Designing a minibinder against a Thermoleophilia glutathione peroxidase

The target is glutathione peroxidase from Thermoleophilia: MRSRLCAGAVVLLGLAGCGSSEDTTTERSSSPTVVATPAAGTAPERSAPAAKGSSVLTGTAERLTGGRDDLADYRGDVVLVVNTASQCGFTGQFADLQELYAARKDRGFTILGFPSDSFDQELDDAQAIREVCEKNFGVEFPMFAKTAVTGDDAAPLFKRLAAATGEQPSWNFNKYLLDREGRVVGRFDSGDIPTQDIDRLLDTKS

The starting minibinder is: MRDYTSRERSALQRRINREGKRYGSQELLRLLHELEEFEYREYSRYSERERYEYMNRMIDRFEEILRRLR

Predicted complex (target, then binder):
Amino acid sequence: MRSRLCAGAVVLLGLAGCGSSEDTTTERSSSPTVVATPAAGTAPERSAPAAKGSSVLTGTAERLTGGRDDLADYRGDVVLVVNTASQCGFTGQFADLQELYAARKDRGFTILGFPSDSFDQELDDAQAIREVCEKNFGVEFPMFAKTAVTGDDAAPLFKRLAAATGEQPSWNFNKYLLDREGRVVGRFDSGDIPTQDIDRLLDTKS
Amino acid sequence: MRDYTSRERSALQRRINREGKRYGSQELLRLLHELEEFEYREYSRYSERERYEYMNRMIDRFEEILRRLR
Repeated sequence: MRSRLCAGAVVLLGLAGCGSSEDTTTERSSSPTVVATPAAGTAPERSAPAAKGSSVLTGTAERLTGGRDDLADYRGDVVLVVNTASQCGFTGQFADLQELYAARKDRGFTILGFPSDSFDQELDDAQAIREVCEKNFGVEFPMFAKTAVTGDDAAPLFKRLAAATGEQPSWNFNKYLLDREGRVVGRFDSGDIPTQDIDRLLDTKS
Repeated sequence: MRDYTSRERSALQRRINREGKRYGSQELLRLLHELEEFEYREYSRYSERERYEYMNRMIDRFEEILRRLR
């Protein structure tokens, strides 16, 4: 299967190694695992990423419209966390996400949408992002301020999501599904909306 | 002959985006959007062979456009 993508030589370099294969000098510090050699003897860090099985719904996040939400207030709902972008070919997914939300919100379901420019397909201006979501797609689920979702700059929520699943978002419209306690139970790629998994969680009493 | 993985598709999408912006190429950015819309709307309707052949055609189009930009 990988013959075209792997055997294709030069074109595949972008697939396997985003940042290029010539990272010999620039790569050494960018390797995520290099941090594993820190000197011991440092006082234990508090605020470590949430362990698997603990709630990721902690701290606050700024709304796209202004103001801040306490993420713990979403506990009790089944929650789908989605990193979004306004200028990508997946933007039609906003309409399907809105339909899903509207059909299930009264059963304790919500979607938390986080616009992100981590993949270079988002608008700079919050008002412009709002117009796309609200005007073009009728989005009514909570949308948050533009947020980094990958790398060292990722917002604390997305660091916790990556820690709980072993994977940060790989592209726009990746999703993390949380149970009613705010624990991560699944991660889904751009083309997937996990309706059956959501319904299963909603059908389970508390 | 099996389908490309989701990770392989995402990596291609990221590369098309990077090159499209590097060269200011609207043709590459339109190719990216076409690929993303296909993945969301059409992909599940196709067989593994059809998906594989589609992706190879997209890779070929990407490389041809990129070659002309250099």

All structures here are predicted, and all outcomes come from comparing modelled interfaces, not from measurement.

The first variant is Phe62→Leu, in the binder's third helix, where phenylalanine has no lasting contact with the target. The prediction is essentially unchanged, and the swap is not kept. Leucine finds no partner either, although the binder shifts and its Ser10 gains a hydrogen bond to target Ser170.

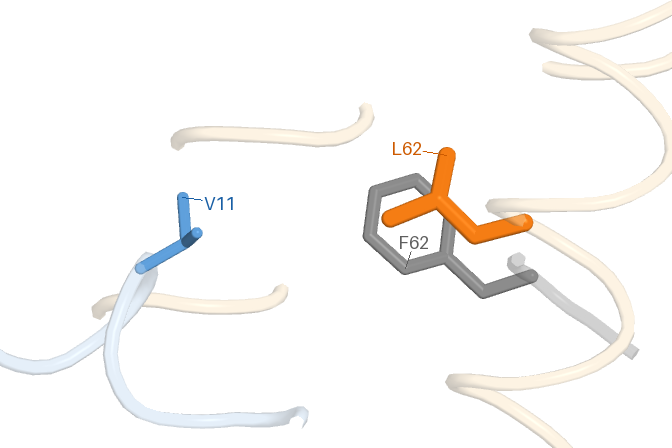
Phe62→Leu near target Val11, with the old side chain gray, the new one orange and target residues blue. In every panel, a dashed line is a polar contact in that particular model; the discussion ignores those that don't recur across predictions.

Leu32→Lys/Asn56→Pro changes a second-helix leucine that grazes target Gln121 and Trp171, and a third-helix asparagine with no steady partner. This variant comes out behind in the prediction and is dropped. The binder can no longer be placed reliably, so contacts offer no explanation. Proline may disrupt the helix, or lysine may sit poorly beside the tryptophan.

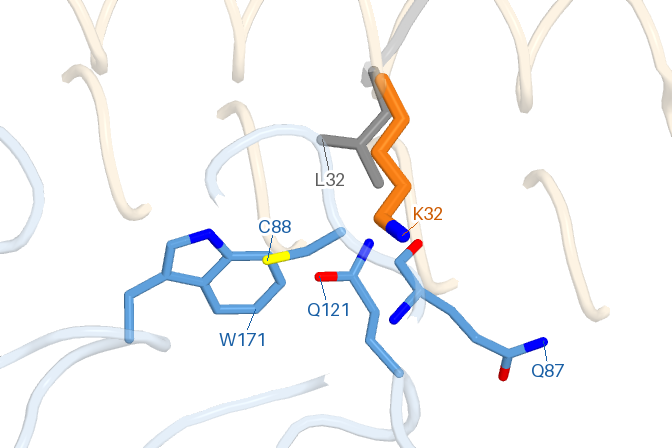
Leu32→Lys, overlaid on the earlier pose, with target Gln87, Cys88, Gln121 and Trp171.

Leu32→Phe/Tyr40→Glu replaces the same leucine and a tyrosine farther along its helix. That tyrosine rests against target Phe90, Gln93, Asp96, Gly191 and Ile193, and hydrogen-bonds to Asp96. The predicted loss is large, and the starting design stands. No dependable pose emerges. Removing a well-packed ring and putting an acid near target Asp96 is a plausible cause, though extra bulk at position 32 could contribute.

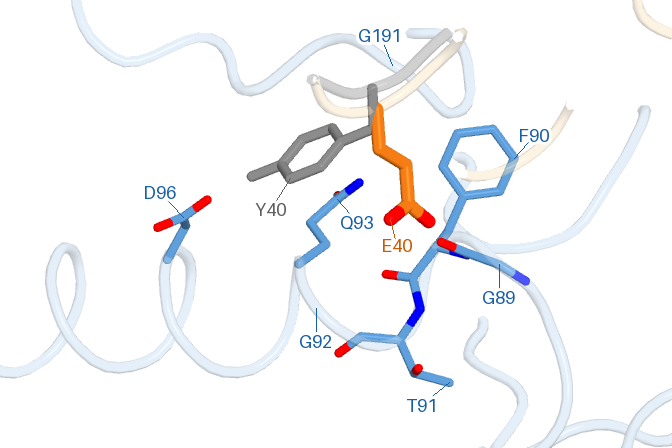
Tyr40→Glu, overlaid on the earlier pose, with target residues including Phe90, Gln93 and Asp96.

Arg2→Val alters the binder's opening loop, where arginine has no regular contact with the target. The variant is level by the score and is set aside. The pose moves, but valine is equally unengaged, suggesting that this position contributes little.

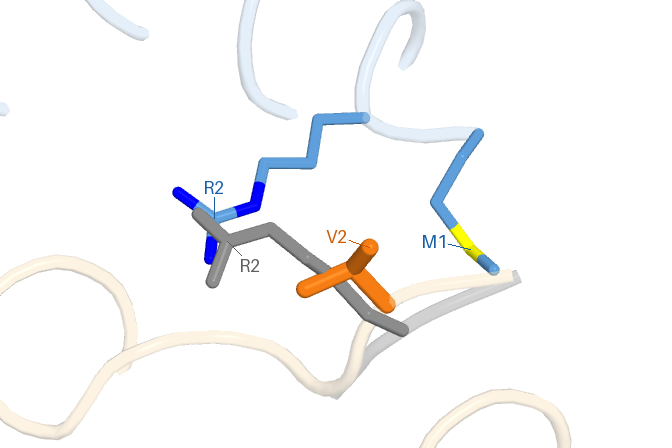
Binder Arg2→Val, shown with the target's Met1 and Arg2.

Arg7→Glu reverses a first-helix charge that forms a salt bridge with target Glu167. Predicted binding stays about the same, and arginine is retained. Glutamate loses the bridge and only brushes target Ser170, while binder Ser10 gains a hydrogen bond to that serine. The bridge may be worth little, as is common for charges exposed to water, or the shifted pose may compensate.

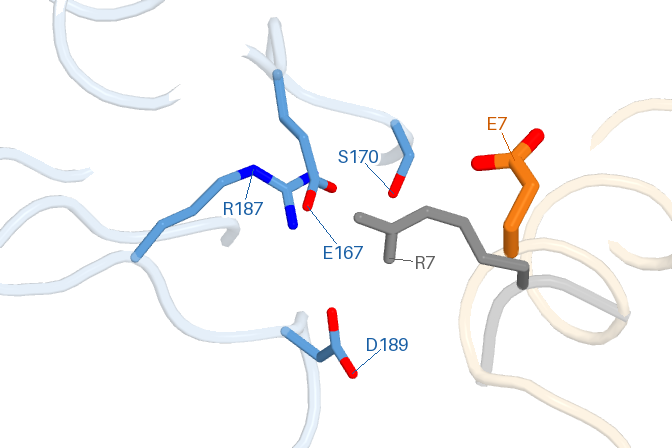
Arg7→Glu with target Glu167, Ser170, Arg187 and Asp189.

Asn17→Tyr replaces a first-helix residue that hydrogen-bonds to the backbone of target Phe119 and leans on Trp171. The variant is predicted to bind more weakly and is discarded. Its placement is uncertain, but a large, rigid ring may not fit the space that asparagine occupies.

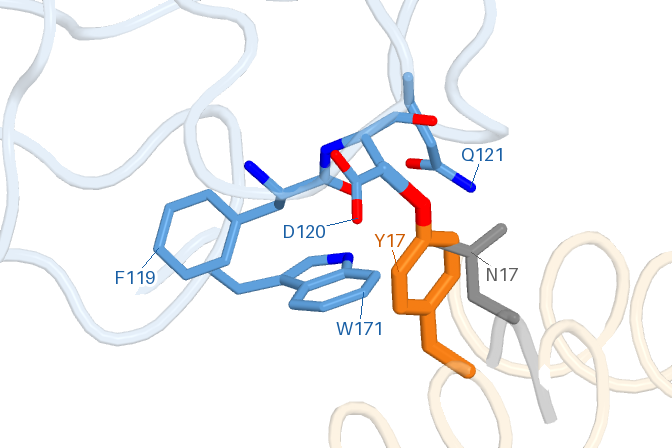
Asn17→Tyr with target Phe119, Asp120, Gln121 and Trp171.

Glu63→Asp shortens a third-helix acid that has no stable target contact. The prediction shows no real difference, so the swap is left out. The binder shifts, but aspartate keeps the charge and likewise engages nothing.

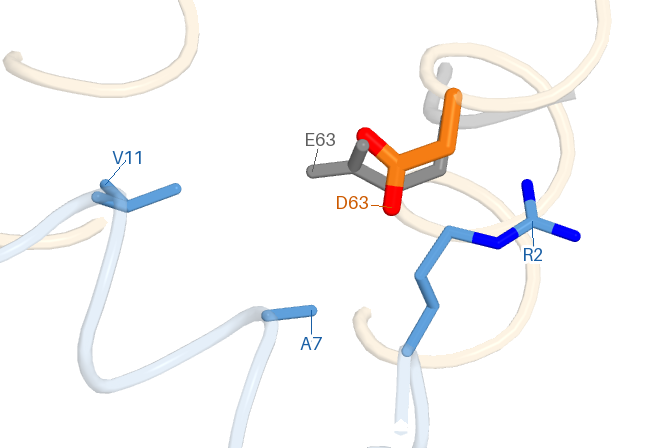
Glu63→Asp with target Arg2, Ala7 and Val11.

Glu39→Ala trims a second-helix side chain lying against target Phe90. It ties in the prediction and is not adopted. Alanine still touches the ring, so the acid seems dispensable. Elsewhere, binder Ser10 gains a hydrogen bond to target Ser170, binder Ser6 and Gln13 lose theirs to target Asp189 and Trp171, and binder Tyr40 leaves target Ile193.

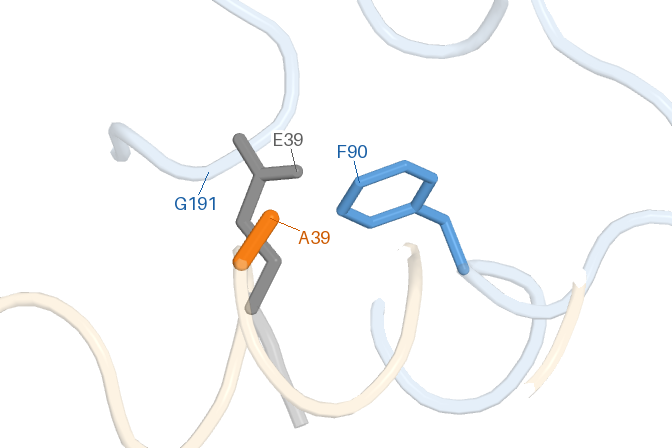
Glu39→Ala with target Phe90 and Gly191.

Arg7→Glu/Asp60→Glu again replaces the arginine paired with target Glu167, and also lengthens a third-helix acid with no steady partner. There is neither a predicted gain nor a loss, leaving the starting sequence as the best design so far. As before, binder Glu7 skims target Ser170 and binder Ser10 bonds to it. Glu60 makes no lasting contact and appears to add nothing.

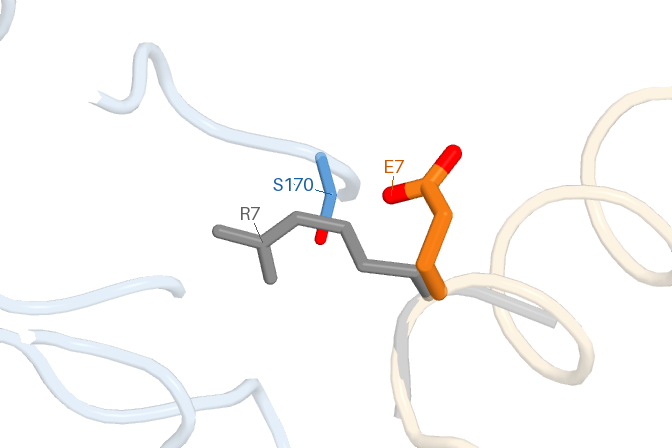
Arg7→Glu near target Ser170, with the old binder overlaid on the new pose.

Gln13→Tyr changes a first-helix glutamine that both touches and hydrogen-bonds to target Trp171. The variant comes out far ahead in the prediction and becomes the best design so far. Tyrosine gives up the hydrogen bond but nestles against both Phe90 and Trp171 of the target, and a ring probably suits this aromatic surface better than a polar amide does. As the pose adjusts, binder Ser10 and Glu36 gain hydrogen bonds to target Ser170 and Gln121, respectively, and binder Arg7 settles against target Glu167. Binder His33 and Tyr40 give up some packing.

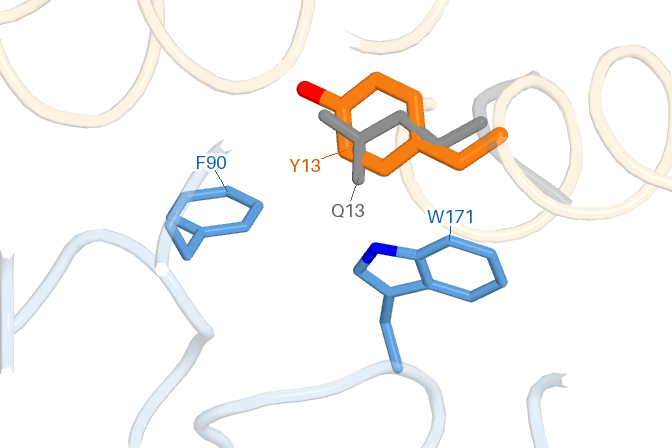
Gln13→Tyr with target Phe90 and Trp171.

With Tyr13 in place, Ser6→Leu/Arg14→Tyr alters two first-helix residues. The serine touches and hydrogen-bonds to target Asp189, while the arginine lies against target Phe119 and Trp171 and bonds to the backbone of Ser170. The variant is far inferior by the score, and neither swap is kept. Leucine still meets Asp189 and the new tyrosine meets Trp171, but the hydrogen bonds and the Phe119 contact disappear. Binder Tyr13 also slips off target Phe90, and binder Leu32 off target Trp171. Either swap could have unsettled the aromatic packing.

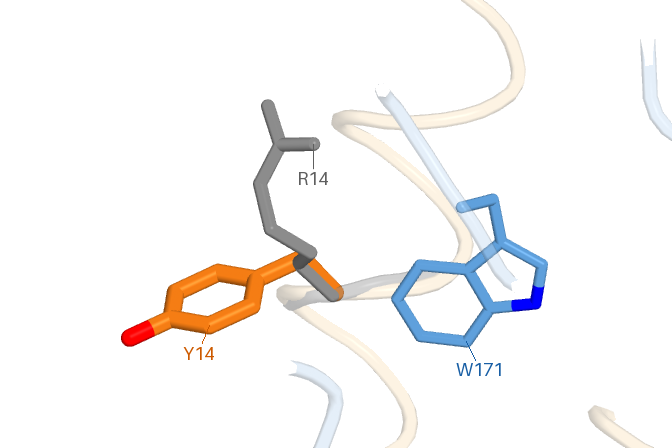
Arg14→Tyr near target Trp171, with the old binder overlaid on the new pose.

Ser10→Ala/Arg15→Glu/Glu63→Asp removes the first-helix hydroxyl bonded to target Ser170 and changes two residues without steady contacts, in the first and third helices. The result is a predicted gain, and all three swaps are carried forward. Alanine rests on Ser170 without the bond, while Glu15 and Asp63 remain unengaged. Binder Arg7 and Glu36 lose packing against target Glu167 and Cys88. These contacts do not explain the gain. Alanine's preference for helices or the altered charge might help, but no single swap can be credited.

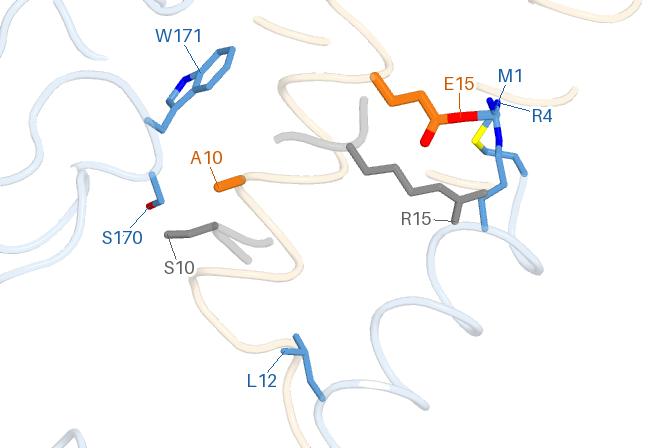
Ser10→Ala/Arg15→Glu with target Met1, Arg4, Leu12, Ser170 and Trp171.

Tyr13→Ile/Glu39→Tyr/Asp63→Val replaces the ring on target Phe90 and Trp171, the glutamate beside Phe90, and an aspartate with no firm partner. Predicted binding is much weaker, and the variant is dropped. With no trustworthy pose, the cause is open. Losing Tyr13 is a natural suspect given its earlier effect, but a ring at position 39 could also crowd target Phe90.

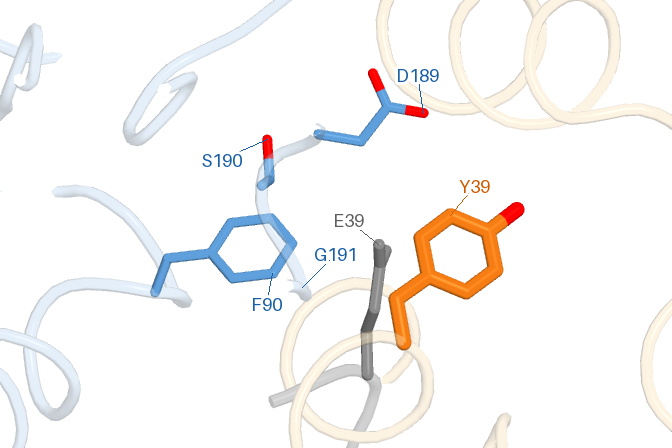
Glu39→Tyr with target Phe90, Asp189, Ser190 and Gly191.

Glu15→Asp shortens a first-helix acid that makes no persistent target contact. It draws even with the best design so far in the prediction, and glutamate stays. Despite a shift in pose, aspartate also lacks a partner, so the acid's length seems unimportant.

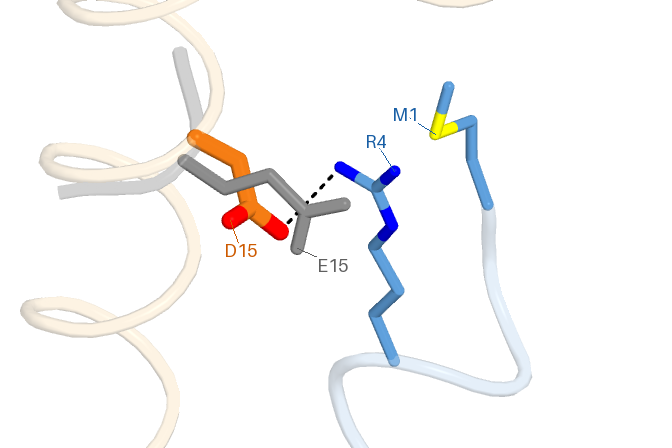
Glu15→Asp with target Met1 and Arg4.

Asn17→Met/Phe62→Val changes the asparagine bonded to the backbone of target Phe119 and the unengaged third-helix phenylalanine. The variant is predicted to bind more tightly, and both swaps are kept. Methionine trades the hydrogen bond for packing along target Asp120 and Gln121, and valine meets target Leu5. Binder Lys21 exchanges its bond to the backbone of target Asp120 for a salt bridge with that residue, while binder Ala11 and Glu36 gain packing against target Leu13 and Trp171. Flexible methionine may fit where rigid tyrosine seemed not to. Valine may also help, although leucine's neutral result suggests that simply shrinking position 62 is not enough. The two effects cannot be separated.

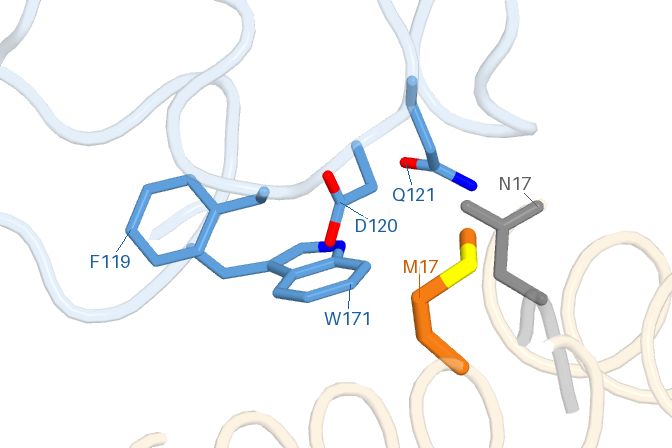
Asn17→Met with target Phe119, Asp120, Gln121 and Trp171.

The best design overall carries Ser10→Ala/Gln13→Tyr/Arg15→Glu/Asn17→Met/Phe62→Val/Glu63→Asp. Its interface is confidently modelled, and it is predicted to bind far more tightly than the start. Its sequence is: MRDYTSRERAALYREIMREGKRYGSQELLRLLHELEEFEYREYSRYSERERYEYMNRMIDRVDEILRRLR

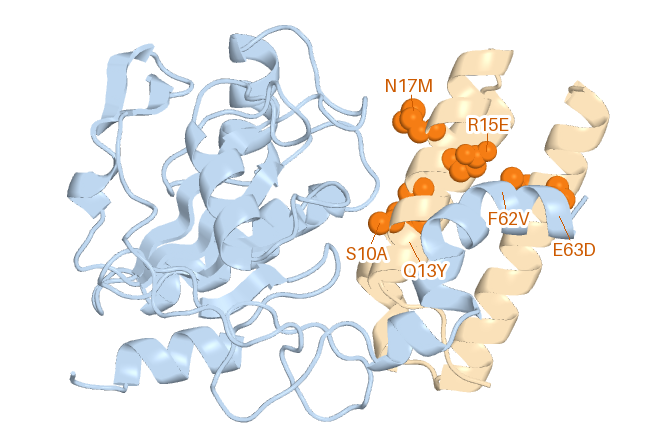
The whole final complex, with the target pale blue, the binder pale orange and side chains that differ from the start as orange spheres.

Above all, the predictions favor a binder that covers target Phe90 and Trp171. The clearest evidence is for tyrosine at binder position 13, whose ring reaches both. Around it, the favored design keeps Arg14 against target Phe119 and Trp171, a nonpolar Leu32 beside Trp171, Glu36 hydrogen-bonded to target Gly89, Gln121 and Trp171, and Tyr40 spanning target Phe90 and Asp96, though none of these is tested alone. A small residue at binder position 10, a flexible nonpolar one at 17 and valine at 62 are favored as parts of combined swaps. Positions 2, 7 and 39 tolerate the single swaps tried in the starting design.

The predictions disfavor tyrosine at 17, and combinations that remove Tyr13, Arg14 or Tyr40, or that pair lysine at 32 with a proline in the third helix. They do not require every hydrogen bond to survive: each improvement gives one up at a swapped position while keeping or extending the packing there.